# Mutational analysis of a nanobody designed against an RpiR family regulator

The target was an RpiR family transcriptional regulator from *Ligilactobacillus saerimneri*, possibly a single domain of it.

Target sequence: MNDQNIINVIYSKLAGMRPTDQKIAQVLLEDPTRAVDFTISQLARLATVSDASVTRFCKSLALTGFHQLKIELAKAANDQTNYYQQVNADNIQKSIG

Starting nanobody, numbered sequentially along the chain: QVQLVESGGGLVQAGGSLRLSCAASGITISNSKMAWYRQDPGKQRALVARILGKIAINYDDSVKGRFTISRDNAKNTVHLQMNSLKPEDTAVYYCNAISIDDLPDYWGQGTQVTVSS

Predicted complex (target, then binder):
């Protein structure tokens, strides 16, 4: 479904992401509600990547940049059927190796 | 005031194991990115392992399968279990913390790990 919330999109793409993108994705998946309030610098530092890497990550998800990512995260935070209730951390770690 | 105190380093023969511990005060490790770095003489500190939660756990390729980072939230302590140690693992190991809510880096004083052949 192309209108899936951004968290489900990130999860579905996770195993195929470049290592840098995986590090960013993992931070977002850890606590998406909290991620809504990150600055680009906070996300980059938590993921151990550059700000530029965060921007490239957003564009790889067909987003215009970090601002649009935050909008999509805020939409996902209101979704009570969030993906994390259906999958545990061990499955995510296995999928990225 | 934030303090990070490493322990558990020492001299061990190749193939052996060590368990490093980092006891934190002034910061809650369950709300922090915790990491272990190593430093060789004359070089910058290099990431060995990091843990933010259950999902964001990453290792340098040279230690995957041998080292495990973990947190004990009840004791506010982070660990690095170092198995199958090699002479090239010899370094000073530092604990590092970044709070999710506020981003100054905090560093311990380091603990020496020496692996003899």
């Amino acid at each position: 479904m192309n209108d899936q919330n951004i968290i489900n999109v990130i999860y579905s793409k996770l195993a195929g992401m470049r290592p840098t993108d995986q590090k960013i994705a993992q931070v977002l998946l850890e606590d998406p509600t909290r991620a809504v309030d990150f600055t680009i610098s906070q996300l980059a530092r938590l993921a151990t990547v550059s700000d530029a890497s965060v921007t490239r990550f957003c564009k790889s998800l067909a987003l215009t940049g970090f601002h649009q990512l935050k909008i999509e995260l805020a939409k996902a935070a209101n979704d009570q059927t969030n993906y994390y209730q259906q999958v545990n951390a061990d499955n995510i770690q296995k999928s990225i190796g | 005031q934030v303090q990070l105190v490493e322990s558990g380093g020492g001299l061990v023969q190749a193939g052996g194991s060590l368990r490093l511990s980092c006891a934190a005060s002034g910061i809650t490790i369950s709300n922090s990115k915790m990491a272990w770095y190593r430093q060789d003489p004359g070089k910058q500190r290099a990431l060995v392992a990091r843990i933010l939660g259950k999902i964001a756990i990453n290792y340098d390729d040279s230690v995957k399968g041998r080292f495990t980072i973990s947190r004990d939230n009840a004791k506010n302590t982070v660990h690095l279990q170092m198995n199958s140690l090699k002479p090239e693992d010899t370094a000073v190991y530092y604990c590092n913390a970044i709070s999710i809510d506020d981003l100054p880096d905090y560093w311990g004083q380091g603990t020496q790990v020496t692996v003899s052949s």

All structures and effects on binding described here were computed, not measured in a laboratory.

## 1. Position 101

The starting nanobody served as the template. The first variant had glutamine in place of Asp101, a CDR3 residue that formed a salt bridge with target Arg34. Relative to the template, it was predicted to bind about equally well. Gln101 only grazed target Gln42, and binder Asn31 lost its hydrogen bond to Arg34. The salt bridge appeared dispensable, although a new hydrogen bond from binder Arg50 to the target's Lys23 backbone may have compensated.

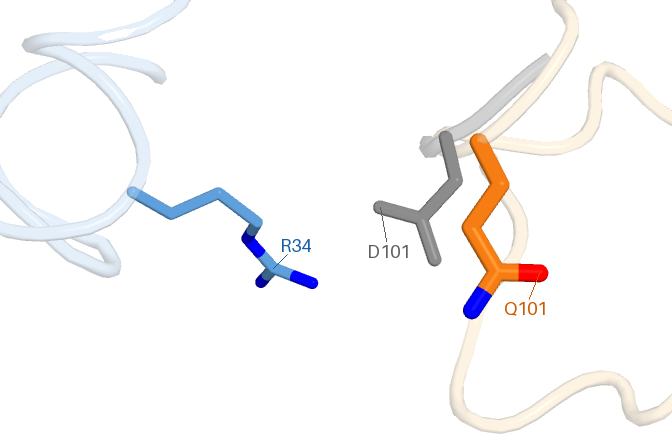
Glutamine in place of Asp101 near target Arg34, with the old side chain gray, the new one orange and target residues blue. Here and below, any dashes link polar atoms that lie close in one sampled model; some don't hold up in repeat predictions, and the text doesn't count them.

## 2. Positions 33 and 55

Serine was put in place of Lys33 (CDR1), which lay against target Leu46 and hydrogen-bonded to Thr48, and proline in place of Ile55 (CDR2). That isoleucine contacted target Gln26, Leu29, Glu30, Ala89 and Ile92, and its backbone bonded to Gln26, Glu30 and Gln93. In terms of predicted binding, this was a large step backward, with no reliable complex. Serine lacks lysine's reach and proline lacks a backbone NH, so either could have been responsible.

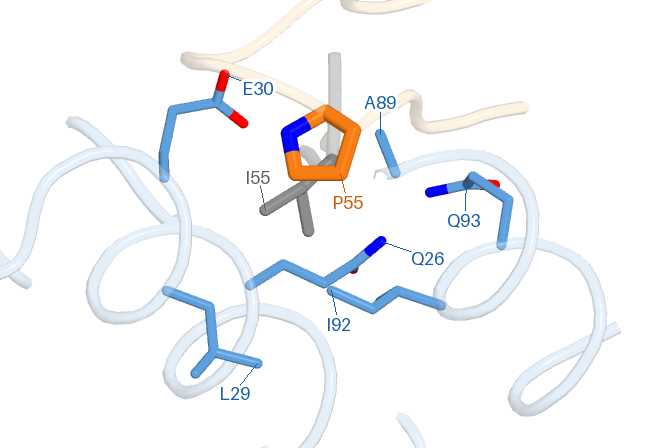
Proline in place of Ile55, overlaid on the template's pose among target Gln26, Leu29, Glu30, Ala89, Ile92 and Gln93.

## 3. Position 54

Alanine was introduced in place of Lys54 (CDR2), which touched target Ala89 and bonded through its backbone to Glu30. The mutation made essentially no difference to predicted binding. Ala54 kept the backbone bond but lost the Ala89 contact, while binder Leu47 and Arg50 gained contacts with target Thr48 and Lys23, respectively. The lysine side chain probably contributed little.

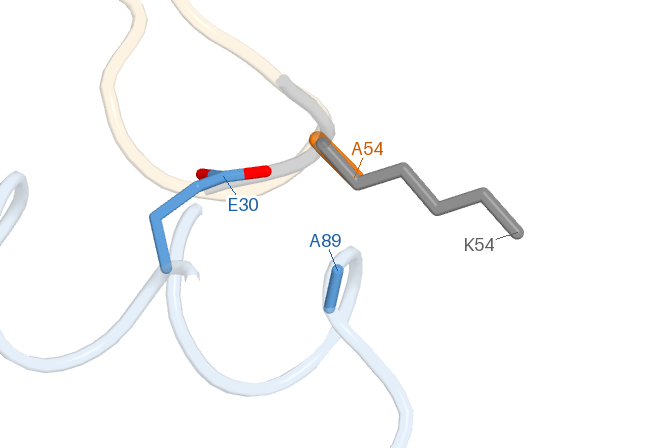
Alanine in place of Lys54, with target Glu30 and Ala89.

## 4. Positions 57 and 100

This variant carried histidine in place of Ile57 (CDR2), which brushed target Gln26 and Gln93, and valine in place of Ile100 (CDR3), which rested on target Arg34, Phe38 and Leu46. It was predicted to underperform the template by a wide margin, and its placement was uncertain. The shorter valine may have covered that largely nonpolar patch less well, but the histidine could equally have been the cause.

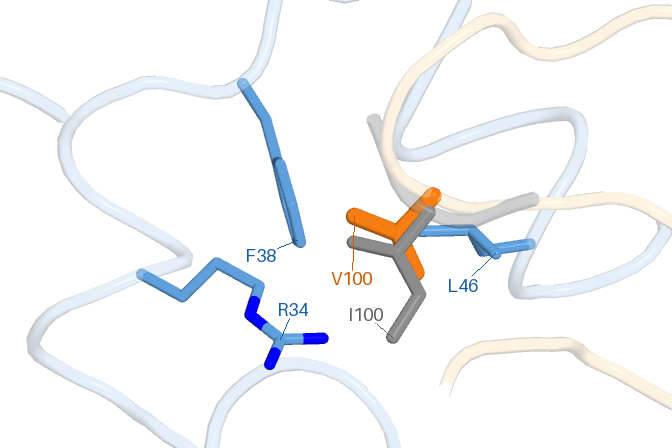
Valine in place of Ile100, with target Arg34, Phe38 and Leu46.

## 5. Positions 31 and 103

Valine stood in place of Asn31 (CDR1), a hydrogen-bond partner of target Arg34, and tyrosine in place of Leu103 (CDR3), which contacted target Gln42 and Arg45 and made a backbone bond to the latter. Relative to the template, predicted binding was weaker. Val31 hardly reached Arg34, and Tyr103 retained only the packing against Arg45. The ring may have fitted less well than leucine, though its effect was not isolated.

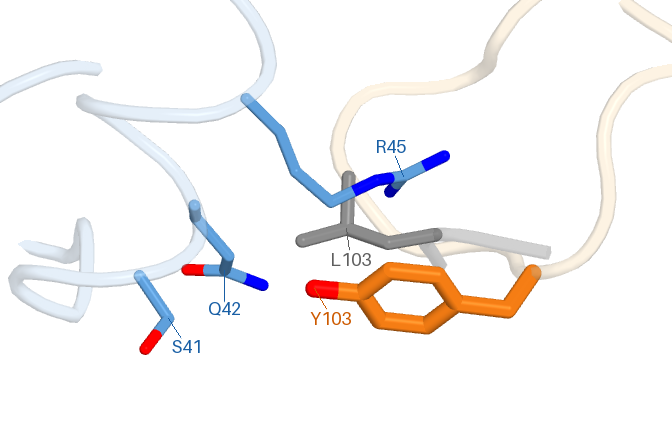
Tyrosine in place of Leu103, with target Ser41, Gln42 and Arg45.

## 6. Positions 99 and 105

Two CDR3 mutations were combined: glycine in place of Ser99, which had no consistent target contact, and glutamate in place of Asp105, which formed a salt bridge with target Arg45. For predicted binding, the pair was a major setback and yielded no dependable pose. Since the charge was preserved, the longer acid may have been misaligned, or glycine may have loosened the loop.

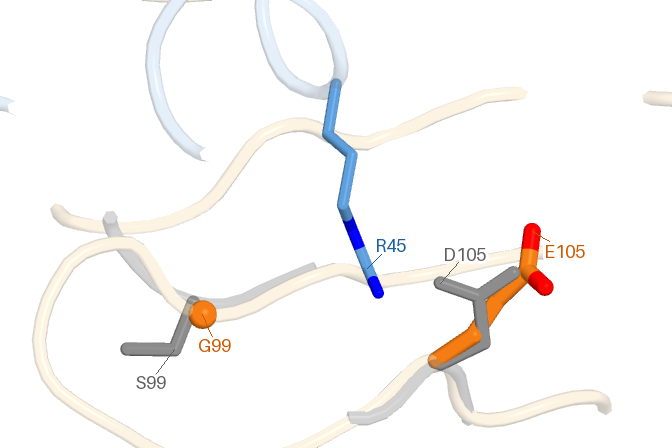
Glutamate in place of Asp105 and glycine in place of Ser99, overlaid on the template's pose near target Arg45.

## 7. Positions 53 and 103

Leucine was put in place of Gly53 (CDR2), which skimmed target Glu30, and isoleucine in place of Leu103, the neighbor of target Gln42 and Arg45. The mutations severely impaired predicted binding, leaving the nanobody without a convincing position. Branching close to the backbone at 103 or a greasy side chain beside the acidic Glu30 might explain this.

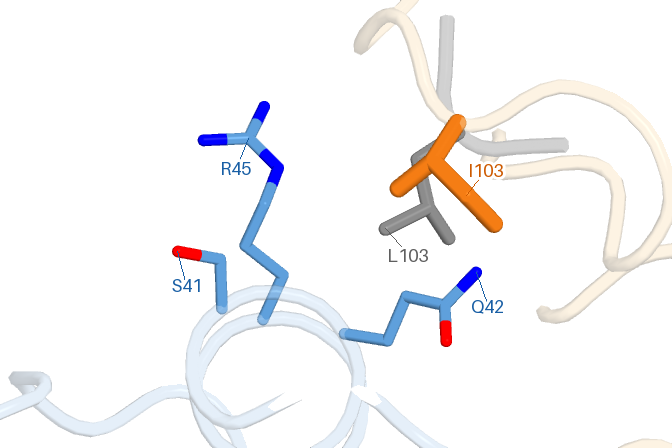
Isoleucine in place of Leu103, with target Ser41, Gln42 and Arg45.

## 8. Positions 55 and 98

The nanobody received leucine in place of the extensively engaged Ile55, and valine in place of Ile98 (CDR3), which lightly touched target Arg45. It fell short of the template in predicted binding. Leu55 still packed against target Leu29 and Glu30 but no longer against Gln26, Ala89 or Ile92, and its backbone bond to Gln93 disappeared. Val98 settled against Arg45, while binder Asn31 and Ile100 lost contact with target Arg34. The losses at 55 suggested that shape mattered as well as hydrophobicity.

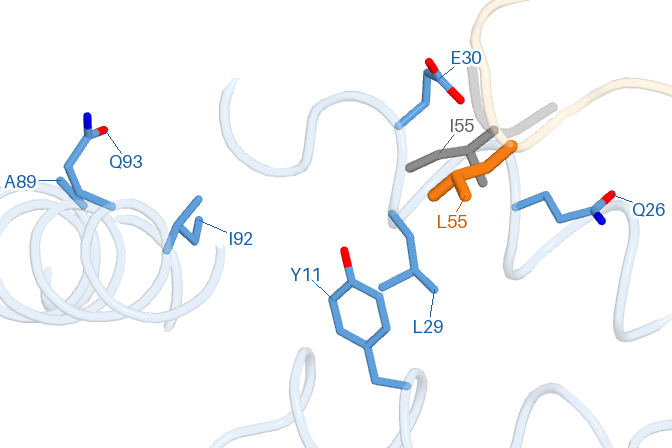
Leucine in place of Ile55, with target Tyr11, Gln26, Leu29, Glu30, Ala89, Ile92 and Gln93.

## 9. Positions 53 and 101

Arginine was introduced in place of Gly53, near target Glu30, and lysine in place of Asp101, the salt-bridge partner of target Arg34. Relative to the template, the variant was predicted to bind far worse, and no trustworthy complex emerged. Neutralizing position 101 had been tolerated, but a positive charge there may have repelled Arg34. The arginine's role could not be separated.

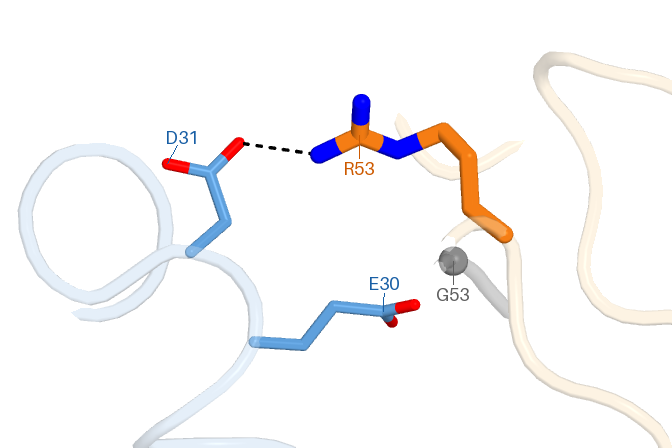
Arginine in place of Gly53, with target Glu30 and Asp31.

## 10. Positions 50 and 53

Arginine in place of Gly53 was next paired with tyrosine in place of Arg50 (CDR2), which made only glancing contact with target Lys23, Ala47 and Thr48. In terms of predicted binding, this was neither a gain nor a loss. Tyr50 bonded to the target's Ala47 backbone and lay against Thr48. Arg53 made a backbone bond to target Glu30 and a salt bridge with target Asp31. Binder Ile55, however, lost its hold on Gln26, so gains and losses may have cancelled. Position 53 could evidently accept a large residue in this setting.

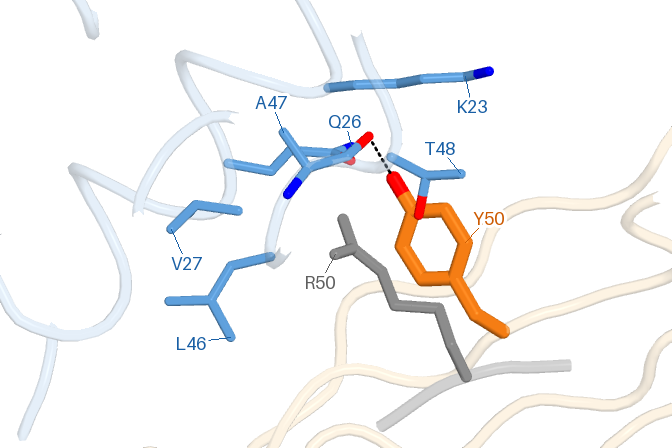
Tyrosine in place of Arg50, with target Lys23, Gln26, Val27, Leu46, Ala47 and Thr48.

## 11. Position 58

Alanine was put in place of Asn58 (CDR2), which hydrogen-bonded to target Gln26. The mutation impaired predicted binding, and the pose became uncertain. A methyl group cannot make that bond, which may have helped to position the loop in this particular template.

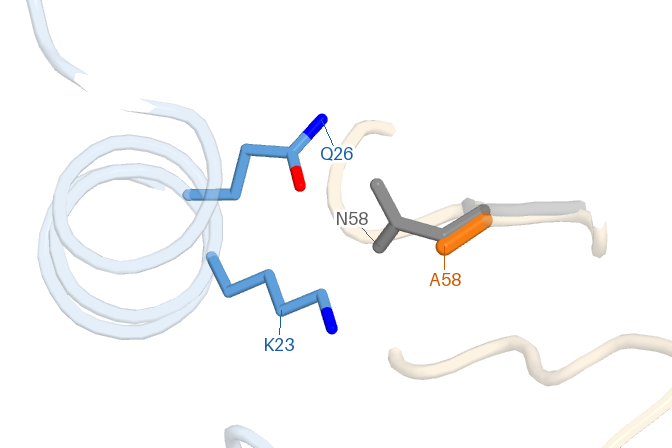
Alanine in place of Asn58, with target Lys23 and Gln26.

## 12. Positions 53 and 101

This variant carried tyrosine in place of Gly53, beside target Glu30, and asparagine in place of Asp101, opposite target Arg34. It was predicted to lag far behind the template and had no reliable binding mode. Because another amide, glutamine, had been tolerated at 101, the rigid ring at 53 was the likelier cause, though this remained unproven.

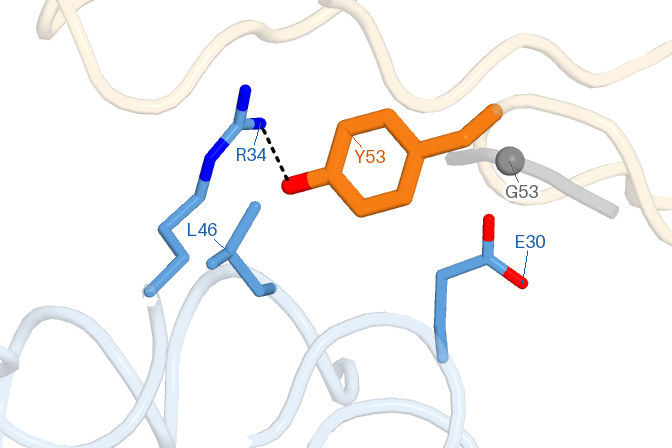
Tyrosine in place of Gly53, with target Glu30, Arg34 and Leu46.

## 13. Positions 57 and 100

Threonine stood in place of Ile57, marginally in contact with target Gln26 and Gln93, and aspartate in place of Ile100, which covered target Arg34, Phe38 and Leu46. Relative to the template, predicted binding was much poorer, without a credible pose. A carboxylate would suit Phe38 and Leu46 badly, despite the nearby arginine. As in variant 4, however, both isoleucines had changed together.

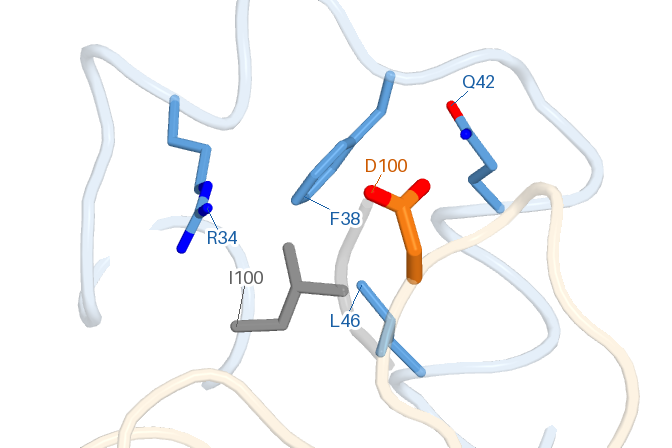
Aspartate in place of Ile100, overlaid on the template's pose with target Arg34, Phe38, Gln42 and Leu46.

## 14. Positions 54 and 104

Proline was introduced in place of Lys54, which contacted target Glu30 and Ala89, and aspartate in place of Pro104 (CDR3), which grazed target Arg45. In terms of predicted binding, this was an improvement, and the variant became the template. Pro54 touched the target only lightly, and Asp104 had no consistent contact. Elsewhere, binder Ile57 gained a backbone bond to target Gln93, and binder Asn58 met target Lys23. The benefit was probably indirect, perhaps through a stiffer CDR2, but could not be assigned to either mutation.

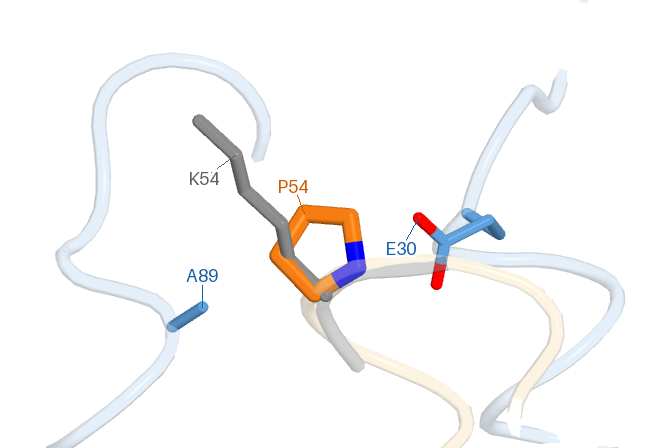
Proline in place of Lys54, with target Glu30 and Ala89.

## 15. Position 50

Histidine was put in place of Arg50, which in the new template bonded to the backbone of target Lys23 and Leu46 and lay against Ala47. The mutation improved predicted binding and was carried forward. His50 kept the Ala47 contact and traded the backbone bonds for a hydrogen bond to target Thr48. A compact, largely neutral ring may have suited this site near Lys23 better than a long cation or the larger tyrosine.

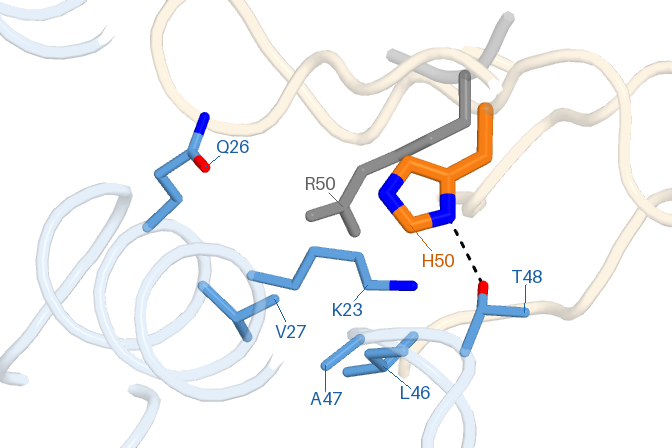
Histidine in place of Arg50, with target Lys23, Gln26, Val27, Leu46, Ala47 and Thr48.

## 16. Positions 58 and 101

The nanobody received alanine in place of Asn58, now touching target Lys23 as well as bonding to Gln26, and glutamine in place of Asp101, which now merely brushed target Gln42. It greatly underperformed the template in predicted binding, and the pose shifted. Gln101 bonded to target Asp31 and Arg34, Ala58 scarcely reached Lys23, and binder Leu47 and His50 lost their respective contacts with target Thr48 and Ala47. The new bonds may have stabilized a less favorable orientation.

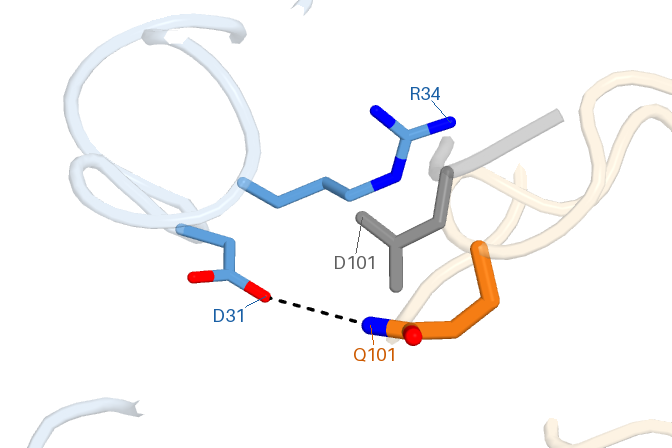
Glutamine in place of Asp101 near target Asp31 and Arg34, with the old binder overlaid on the new pose.

## 17. Positions 58 and 98

Lysine was introduced in place of Asn58, the partner of target Lys23 and Gln26, and valine in place of Ile98, which now rested on target Arg45. Relative to the template, the variant was predicted to bind worse. Lys58 bonded to target Gln22 instead of Gln26 and remained against Lys23, while Val98 only skimmed Arg45 and Leu46. Adjacent positive charges or the shortened side chain at 98 could have accounted for the decline.

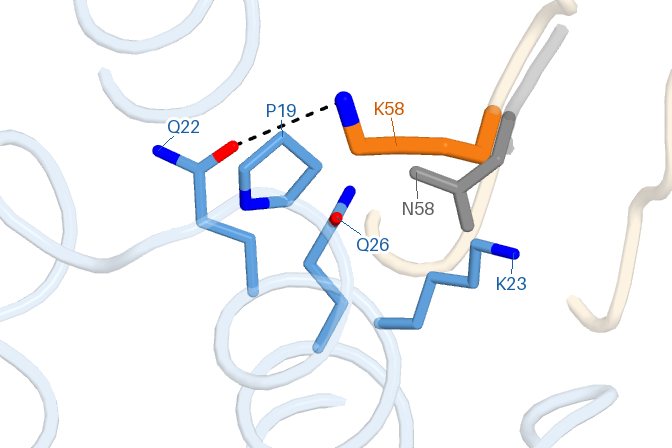
Lysine in place of Asn58, with target Pro19, Gln22, Lys23 and Gln26.

## 18. Positions 31 and 58

Aspartate was put in place of Asn31, which bonded to target Arg34, and alanine in place of Asn58, which engaged target Lys23 and Gln26. In terms of predicted binding, this was a step forward, and both mutations were retained. Binder Asp31 made no steady contact, and Ala58 kept only the packing against Lys23. Binder His50 and Pro54 gained packing against target Lys23 and Glu30, respectively. The contacts did not readily explain the gain, and the earlier results with Ala58 suggested that its effect depended on the surrounding sequence.

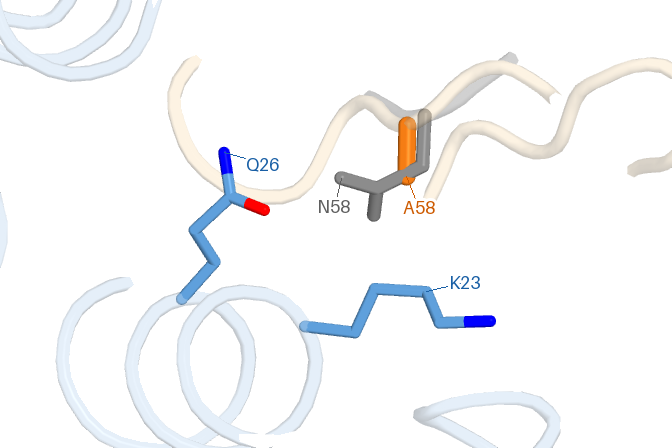
Alanine in place of Asn58, with target Lys23 and Gln26.

## The resulting design and the preferences of the target

Variant 18 was the best design, carrying Asp31, His50, Pro54, Ala58 and Asp104. It was predicted to bind far better than the starting nanobody, through a confidently modelled interface.

Final sequence: QVQLVESGGGLVQAGGSLRLSCAASGITISDSKMAWYRQDPGKQRALVAHILGPIAIAYDDSVKGRFTISRDNAKNTVHLQMNSLKPEDTAVYYCNAISIDDLDDYWGQGTQVTVSS

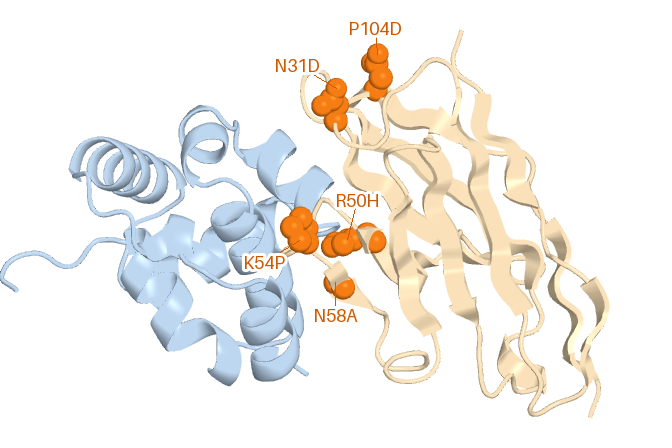
The final complex, with the target pale blue, the binder pale orange and side chains differing from the start as orange spheres.

The predictions favored a CDR2 anchored by Ile55, its branched side chain seated among target Gln26, Leu29, Glu30, Ala89 and Ile92. The backbone of binder residues 55 to 57 bonded to target Gln26, Glu30 and Gln93, while binder Leu52 covered Val27 and Glu30. Around this core, the preferred residues were a small polar ring at 50, bonding to target Thr48, and proline at 54 together with aspartate at 104. Alanine at 58 was favored only in the late template, alongside aspartate at 31.

On the neighboring surface, the best design kept the long Lys33 reaching target Arg45, Leu46 and Thr48, with framework Leu47 also against Thr48. CDR3 supplied aliphatic side chains, Ile100 against target Arg34 and Leu46 and Leu103 against Gln42 and Arg45, and a short acid, Asp105, paired with Arg45.

The predictions argued against altering binder positions 33, 55, 57, 98, 100, 103 and 105, even conservatively, and against leucine or tyrosine at 53 and lysine at 58 or 101. All these cautions came from paired mutations, so the responsible residue remained uncertain. Overall, the modelled gains came from adjusting the edges of the interface while preserving its nonpolar anchors.